A minibinder for the antitoxin YwqK

The site on YwqK, the antitoxin component of the YwqJK toxin-antitoxin module from Nocardiopsis, posed a problem of mixed chemistry. Its strands and loops carried acidic, basic and aromatic side chains, so a partner had to cover nonpolar surface while compensating any charges it shielded from water. All structures and binding outcomes here came from computation, with nothing measured at the bench.

The target sequence was: MNEEGLDYNYDENLTLYKGSPFTGQAVERNSKGNIVELATYKKGIEHGLQKSWHPEGDIKSEGFTNSGIACGVWKSWFPNGQISEETEFDASGNRIYLRQWNISGEITREEYFHERLAPPITPEEQ

The 63-residue starting binder was: MEERFRFRFNLYALDEDGDFLIPPRVQVDLDATPEELEIVAELNKELIKLYYKRKHERRKKRR

The predicted pose of the binder on its target:
């Protein structure tokens, strides 16, 4: 479905189709006709697969949302197709892993945030 | 020393215009009371509203 038939309720943060909360997928195109965004909705809230593209058609970002909150593995790419960022979220939307690359494909950052694999934060009095 | 309650703004990926590619979220890094979790939930609602508002405004400009 093209996003041209969708409205937005800023007070409730809901995307509407003909006055009702929208369920389904919508695409947006730029002025050249290229798809630049795909969004999946459930009852007016982004839920499911979300994708975006650079203006010339290369993938820009991809991931999933659960009721508007990022979940699973999200990826982003530079226009040349090189992955730029990978972020993993747990089921509650907490970031647990991050990796970043520069445009040449070298890793520039790598971090684990979720305490499952690291010692608990503990007072010095142990 | 007891652990302290802390907020964390998770600003994940931005495009070349500085807009979010991933929905932002406020997180609690440590154990939180029910009251503190309600504060985080309210902050998350406001961040999500801002995210969608900017996204919809950007979409209108592209049309």
């Amino acid at each position: 479905m093209n996003e041209e038939g969708l409205d937005y309720n800023y007070d409730e943060n809901l995307t509407l189709y003909k006055g009702s909360p929208f369920t389904g997928q919508a695409v947006e195109r730029n002025s050249k006709g290229n798809i630049v965004e795909l969004a999946t909705y459930k009852k007016g809230i982004e839920h499911g697969l979300q994708k975006s593209w650079h203006p010339e058609g290369d993938i820009k970002s991809e991931g999933f949302t659960n009721s508007g909150i990022a979940c699973g593995v999200w990826k982003s790419w530079f226009p040349n197709g090189q992955i730029s960022e990978e972020t993993e979220f747990d089921a509650s939307g907490n970031r647990i892993y991050l990796r970043q690359w520069n445009i040449s494909g070298e890793i520039t950052r790598e971090e684990y945030f979720h305490e499952r694999l690291a010692p608990p934060i503990t007072p010095e009095e142990q | 020393m007891e652990e302290r309650f802390r907020f964390r703004f998770n600003l994940y990926a931005l495009d070349e215009d500085g807009d979010f590619l991933i929905p932002p979220r406020v997180q609690v890094d440590l154990d939180a009371t029910p009251e503190e979790l309600e504060i985080v939930a309210e902050l998350n609602k406001e961040l999500i509203k801002l995210y969608y508002k900017r996204k919809h405004e950007r979409r209108k400009k592209r049309r």

The starting binder could not be placed reliably on the target. At each step a script mutated the working design, meaning the best binder so far, and the variant was compared with it.

The first step changed glutamate 3 to leucine, glutamate 16 to leucine, arginine 25 to phenylalanine and tyrosine 51 to histidine. Predicted affinity was essentially unchanged, and the starting sequence was kept. Three loop charges had given way to hydrophobic side chains, alongside an aromatic swap in the helix, but the binding mode remained too uncertain to assign contacts.

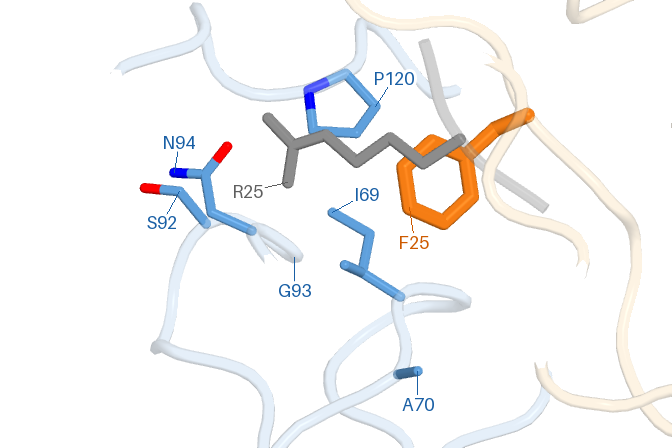
Arginine 25 to phenylalanine near target Ile69, Ser92 and Gly93, with the old side chain gray, the new one orange and target residues blue. Only one of the repeated predictions is pictured each time, with dashes for its possible hydrogen bonds; a bond that most other predictions lack is treated as absent in the text.

Mutating leucine 30 to proline gave a higher predicted affinity, and this variant became the working design. The binder now had a credible placement, although the proline only grazed target His114. So faint a contact hardly explained the gain. Proline restricts the backbone, and it may have favored a loop shape that suited the target.

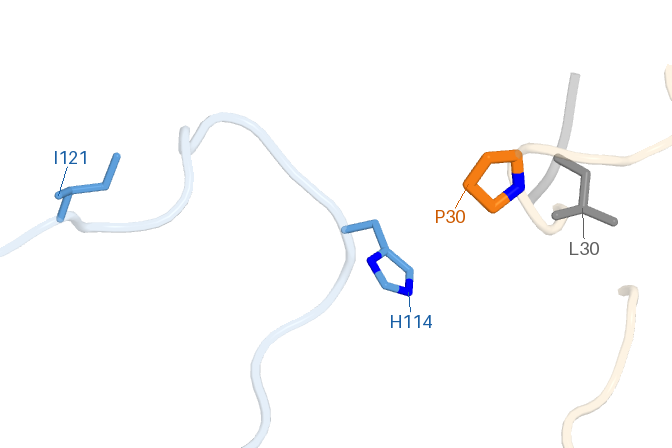
Leucine 30 to proline, with target His114 and Ile121.

With leucine 11 changed to isoleucine and histidine 56 to glutamate, the design was expected to be a weaker binder and was set aside. Binder Leu11, in a loop, had lain against target Arg95 and Phe113 and made a backbone hydrogen bond to the arginine, while His56, in the helix, had rested on target Tyr8. The variant had no dependable placement. Either branching close to the backbone or an acid in place of a ring could have been responsible.

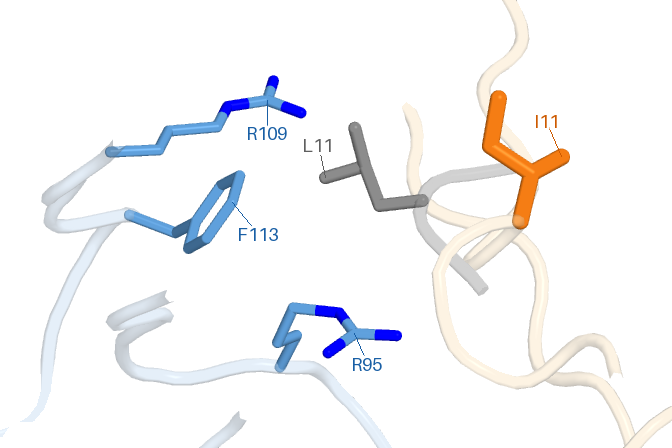
Leucine 11 to isoleucine, overlaid on the earlier design's pose, with target Arg95, Arg109 and Phe113.

Asparagine 10 to aspartate together with isoleucine 22 to tyrosine was superior by the score, and both were carried forward. Binder Asn10 had lacked a regular partner, whereas the aspartate formed a salt bridge with target Arg109. Ile22 had contacted target Trp74 and Phe89; the tyrosine kept these, extended to Thr87 and Glu85, and hydrogen-bonded to Glu85 and Arg95. A ring tipped with a hydroxyl seemed well suited to an aromatic patch with a charged rim, though the credit could not be divided between the two loop mutations.

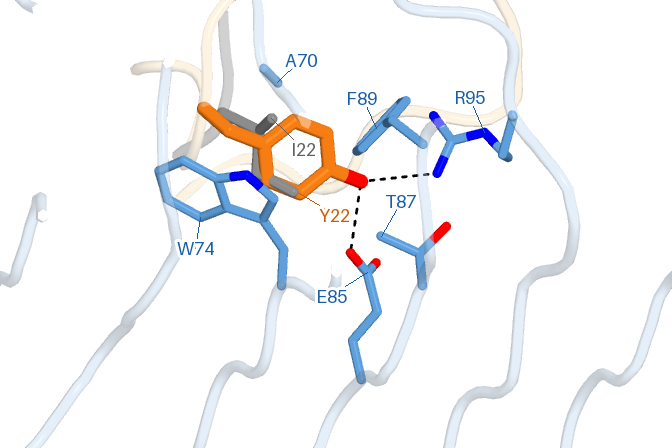
Isoleucine 22 to tyrosine, with target Trp74, Glu85, Thr87, Phe89 and Arg95.

Histidine 56 to alanine lowered the predicted affinity and was not kept. The imidazole had lain against target Tyr8 and Tyr10, and the methyl group held on to neither. The binder shifted, and its distant Leu11 lost the backbone hydrogen bond to target Arg95. This suggested that the histidine helped seat the binder as a whole.

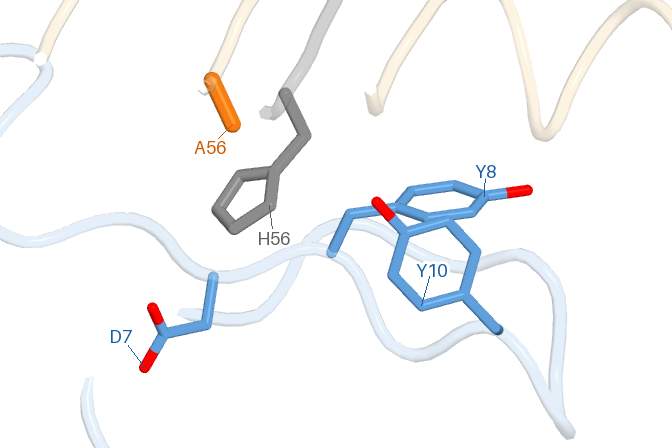
Histidine 56 to alanine, with target Asp7, Tyr8 and Tyr10.

Four helix mutations came next: isoleucine 39 to glutamate, isoleucine 48 to leucine, lysine 53 to arginine and lysine 61 to alanine. The variant was expected to be a stronger binder, and all four entered the working design. Binder positions 39 and 61 had no lasting contact before or after, and Leu48 touched target Gly68 and Ile69 more lightly than the isoleucine had. Lys53 had simply leaned on target Tyr10, but the arginine also reached Tyr8 and hydrogen-bonded to Asn13 and the Tyr10 backbone. Its flat, donor-rich guanidinium was the likeliest source of the gain, although it was not tested alone.

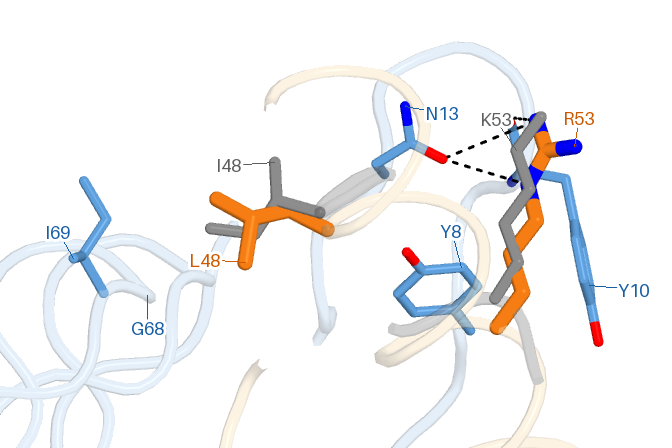
Lysine 53 to arginine and isoleucine 48 to leucine, with target Tyr8, Tyr10, Asn13, Gly68 and Ile69.

Changing tyrosine 22 to asparagine, histidine 56 to tryptophan, glutamate 57 to serine and arginine 59 to lysine made predicted affinity much lower, and the variant was dropped. Binder Asn22 kept target Trp74, Phe89 and a hydrogen bond to Glu85, but lost Thr87 and Arg95. Trp56 exchanged target Tyr10 for Glu3, Leu6 and Thr15, and Ser57 gained hydrogen bonds to Tyr10. Arg59 had engaged target Glu28, Glu37, Tyr41 and Glu46; the lysine retained only Glu37 and picked up Glu3. The new contacts apparently failed to replace the old ones.

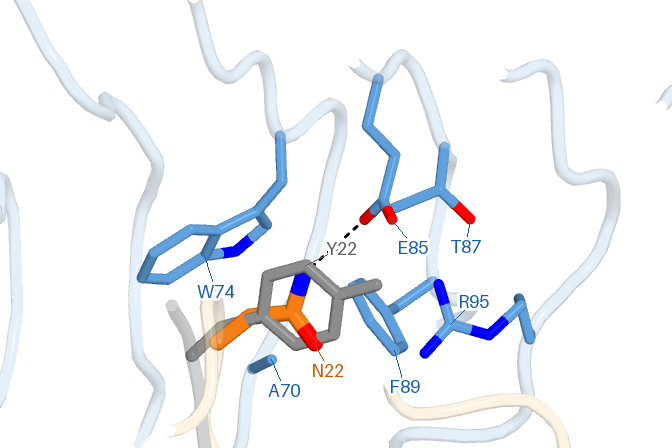
Tyrosine 22 to asparagine, with target Trp74, Glu85, Thr87, Phe89 and Arg95.

Arginine 62 to proline was far inferior by the score and was rejected. Near the end of the binder's helix, the arginine had lain against target Val36 and formed a salt bridge with Glu37, and the proline did neither. Lacking an amide hydrogen, proline may also have disturbed the last helical turn.

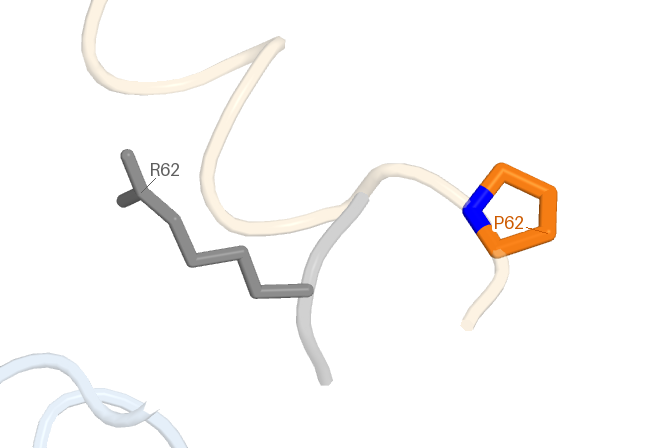
Arginine 62 to proline, with the old binder overlaid on the new pose and no target residue near enough to be drawn.

A much weaker binder was expected from arginine 8 to threonine plus arginine 59 to histidine, so neither was retained. The threonine removed a like-charge approach to target Arg109 but found no partner. Binder His59 hydrogen-bonded to target Glu3 and Glu28, yet lost the salt bridges to Glu37 and Glu46, as might be expected of a shorter, mostly neutral side chain. The binder moved, and its Asp10 traded target Arg109 for Arg95.

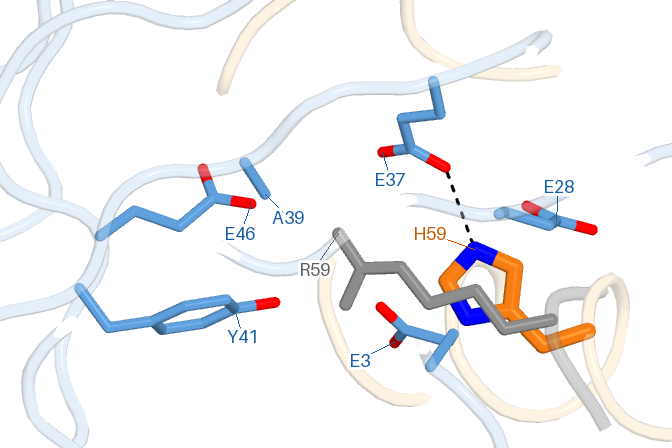
Arginine 59 to histidine, with target Glu3, Glu28, Glu37, Tyr41 and Glu46.

When lysine 55 was mutated to glutamate, predicted affinity fell sharply, and the working design stood. From the helix, the lysine had formed salt bridges with target Glu37 and Glu46. The glutamate instead put negative charge beside Glu37, presumably turning attraction into repulsion. The effect extended to the loop, where binder Asp10 again lost target Arg109.

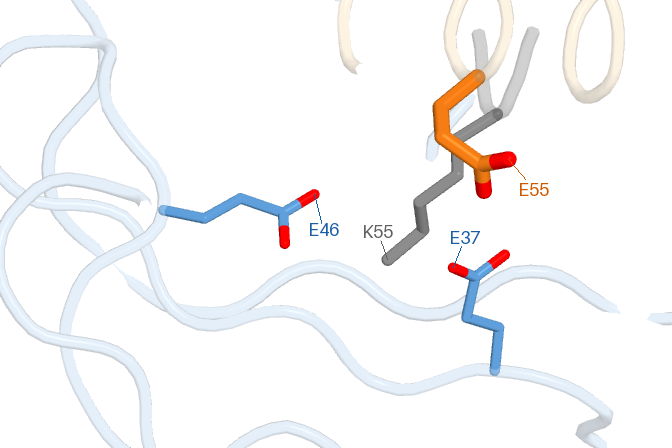
Lysine 55 to glutamate, with target Glu37 and Glu46.

The combination of glutamate 16 to tyrosine, tyrosine 22 to arginine, lysine 55 to leucine and lysine 60 to glutamine was markedly inferior by the score and was discarded. Binder position 16 lost its hydrogen bond to target His54. Arg22 kept the aromatic contacts and paired with target Glu85, but brought positive charge close to Arg95, illustrating the difficulty of placing a charge between opposite ones. Leu55 only brushed the glutamates that the lysine had bridged, and Gln60 added faint contacts around target Asp7.

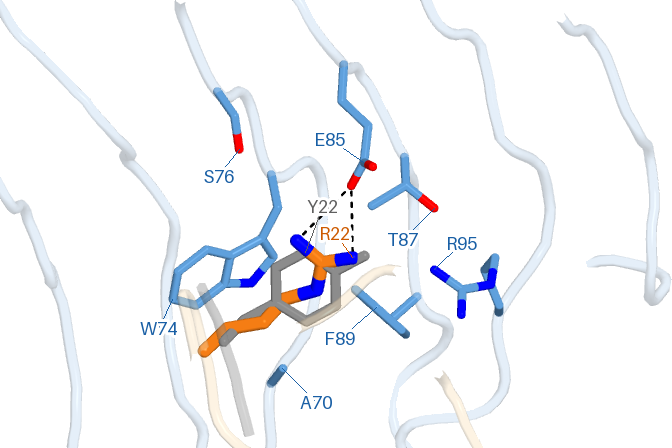
Tyrosine 22 to arginine, with target Trp74, Glu85, Phe89 and Arg95.

Aspartate 10 to asparagine with tyrosine 22 to glycine gave a far lower predicted affinity and was not adopted. The pair removed both the charge that met target Arg109 and the ring that covered Trp74 and Phe89. The binder could no longer be positioned with any certainty, consistent with at least one of these being an anchor.

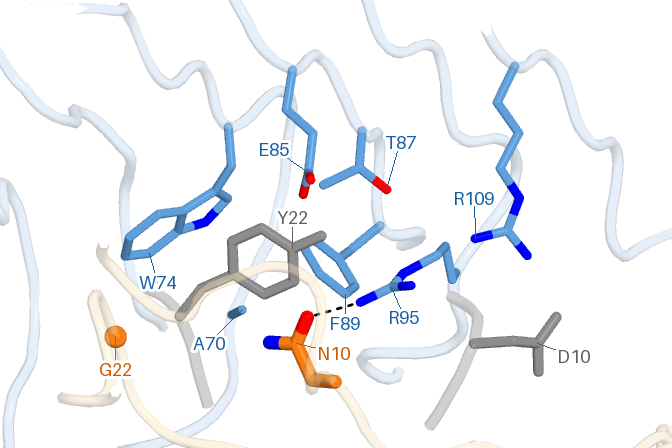
Tyrosine 22 to glycine and aspartate 10 to asparagine, with target Trp74, Glu85, Phe89, Arg95 and Arg109.

Another step combined arginine 6 to methionine, leucine 11 to isoleucine, alanine 13 to phenylalanine and tyrosine 22 to glycine. This variant was expected to be a much weaker binder and was left behind. Binder position 6 stayed out of contact, and Phe13 skimmed target Glu85 and Gln100 just as the alanine had. Ile11 lost target Arg95 and Phe113, while Gly22 kept only a trace of contact with Trp74. The binder shifted, plausibly because the loop had lost its hold in both places.

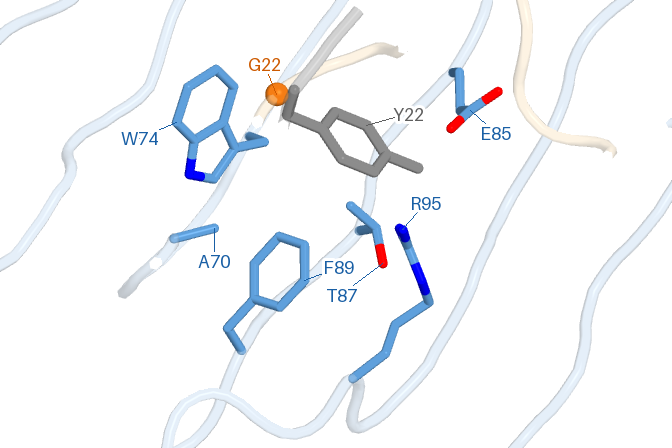
Tyrosine 22 to glycine, with target Trp74, Glu85, Thr87, Phe89 and Arg95.

For glutamine 27 to histidine, predicted affinity was much lower, and the glutamine stayed. This binder loop residue had lain against target Asn94 and hydrogen-bonded to the backbone of Gly93 and Arg95. The histidine made only glancing contact there, probably because a rigid ring could not reproduce the reach and geometry of the amide.

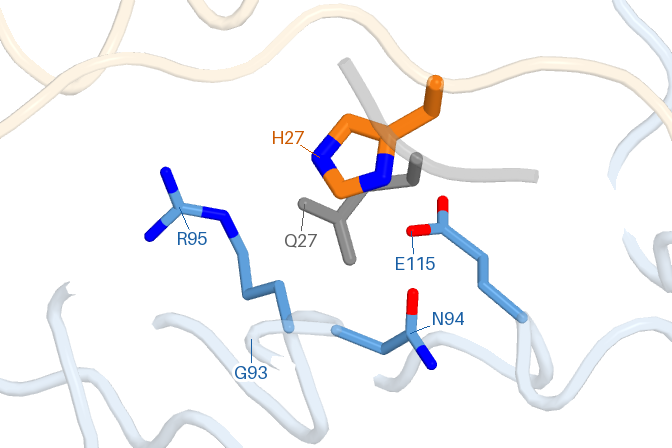
Glutamine 27 to histidine, with target Gly93, Asn94 and Arg95.

Tyrosine 22 to proline, arginine 25 to methionine, lysine in place of arginine 53 and histidine 56 to phenylalanine together were far inferior by the score, and none was kept. Binder Pro22 still met target Trp74 and Phe89 but lacked the tyrosine's hydrogen bonds. Met25 lost the arginine's hydrogen bond to the target Ser92 backbone and loosened on Ile69 and Gly93. Lys53 retained only its contact with target Tyr10, while Phe56 left that residue for Leu6 and Asp7, keeping Tyr8. The loss of hydrogen bonding was a plausible cause.

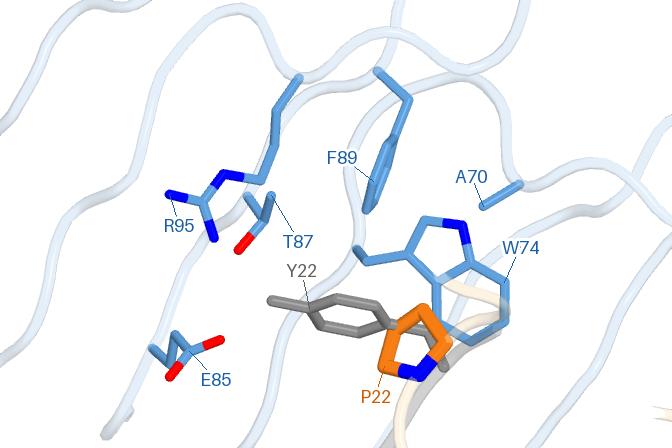
Tyrosine 22 to proline, with target Trp74, Glu85, Phe89 and Arg95.

Glutamate 3 to methionine and leucine 48 to glutamate yielded what was expected to be a much weaker binder, and the working design was unchanged. Binder position 3 remained without a partner, and position 48 stayed in light contact with target Gly68 and Ile69, now also Ser67. These contacts did little to explain so large a drop, although binder Gln27 did lose its hydrogen bond to target Gly93.

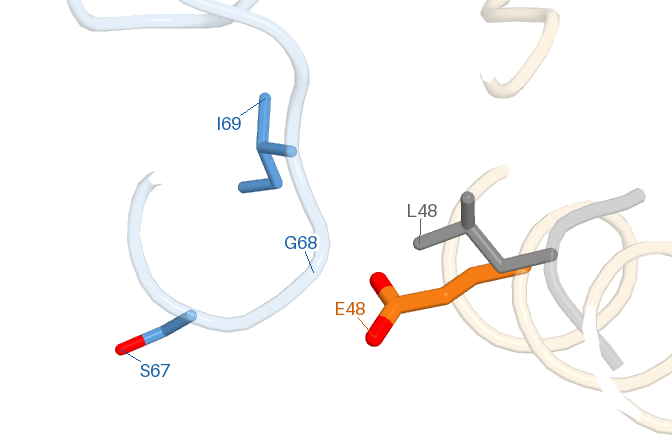
Leucine 48 to glutamate, with target Ser67, Gly68 and Ile69.

Predicted affinity was also far lower with arginine 8 to glutamate and leucine 21 to histidine, which were both rejected. Binder Glu8 formed no lasting salt bridge with target Arg109. His21 replaced the leucine's slight contacts around target Trp74 with a hydrogen bond to Ser76. Meanwhile binder Asp10 lost target Arg109 and Leu11 lost its backbone bond to Arg95, which may have outweighed that addition.

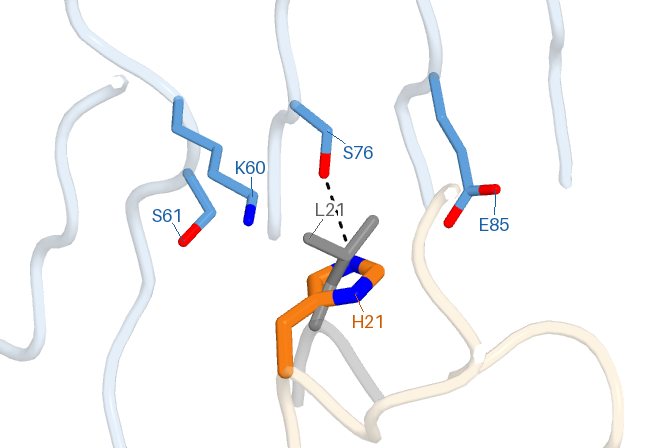
Leucine 21 to histidine, with target Lys60, Ser61, Ser76 and Glu85.

Arginine 8 to leucine with glutamine 27 to glutamate was greatly inferior by the score and was not taken forward. Binder Leu8 found no partner. Glu27 gained a salt bridge with target Arg95 and kept the bond to its backbone, but lost Gly93 and Asn94, and binder Leu11 came away from target Arg95 and Phe113. A carboxylate cannot donate hydrogen bonds as an amide does, though the change at position 8 could equally have mattered.

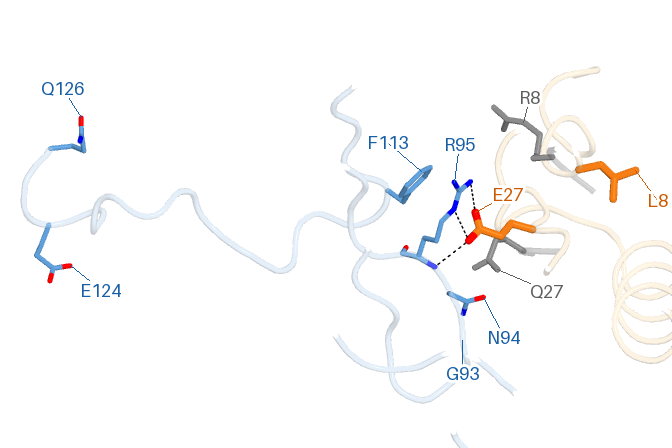
Glutamine 27 to glutamate and arginine 8 to leucine, with target Gly93, Asn94, Arg95 and Phe113.

The best design overall was the one reached at the sixth step, carrying Asp10, Tyr22, Pro30, Glu39, Leu48, Arg53 and Ala61. Its predicted affinity was far higher than that of the starting binder, and its interface was modelled with confidence.

Its sequence was: MEERFRFRFDLYALDEDGDFLYPPRVQVDPDATPEELEEVAELNKELLKLYYRRKHERRKARR

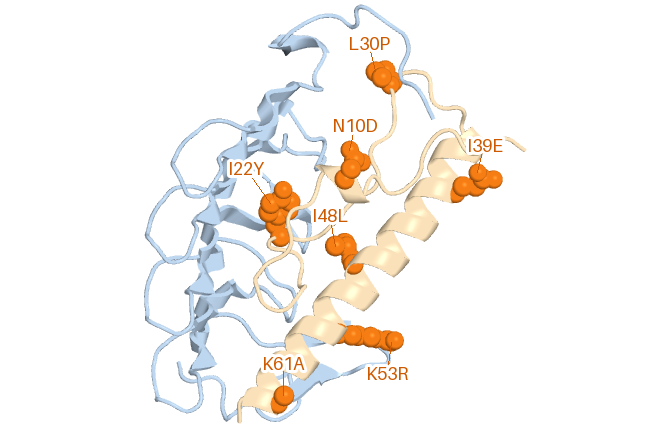
The final complex, with the target pale blue, the binder pale orange and side chains that differ from the start shown as orange spheres.

The predictions favored a binder that gripped this target with both a helix and a loop. On the helix, they called for positive side chains, Lys55, Arg59 and Arg62, facing the target's acidic cluster of Glu28, Glu37 and Glu46, with Arg53 and His56 against target Tyr8 and Tyr10. In the loop, they favored an acid at binder position 10 for target Arg109, leucine at 11 against Phe113, a hydrogen-bonding aromatic at 22 over Trp74 and Phe89, and Arg25 and Gln27 bonding to the target backbone between Ser92 and Arg95. Proline suited binder position 30, probably through backbone shape.

Single mutations argued most directly against an acid at binder position 55, alanine at 56, proline at 62 and histidine at 27. Every variant that replaced Tyr22 or Arg8 also had a much lower predicted affinity, though always alongside other mutations, so even the like charge between binder Arg8 and target Arg109 could not be assumed to need fixing. Across the run, the predictions gave little reward to a new hydrogen bond or salt bridge when it came at the expense of these established contacts.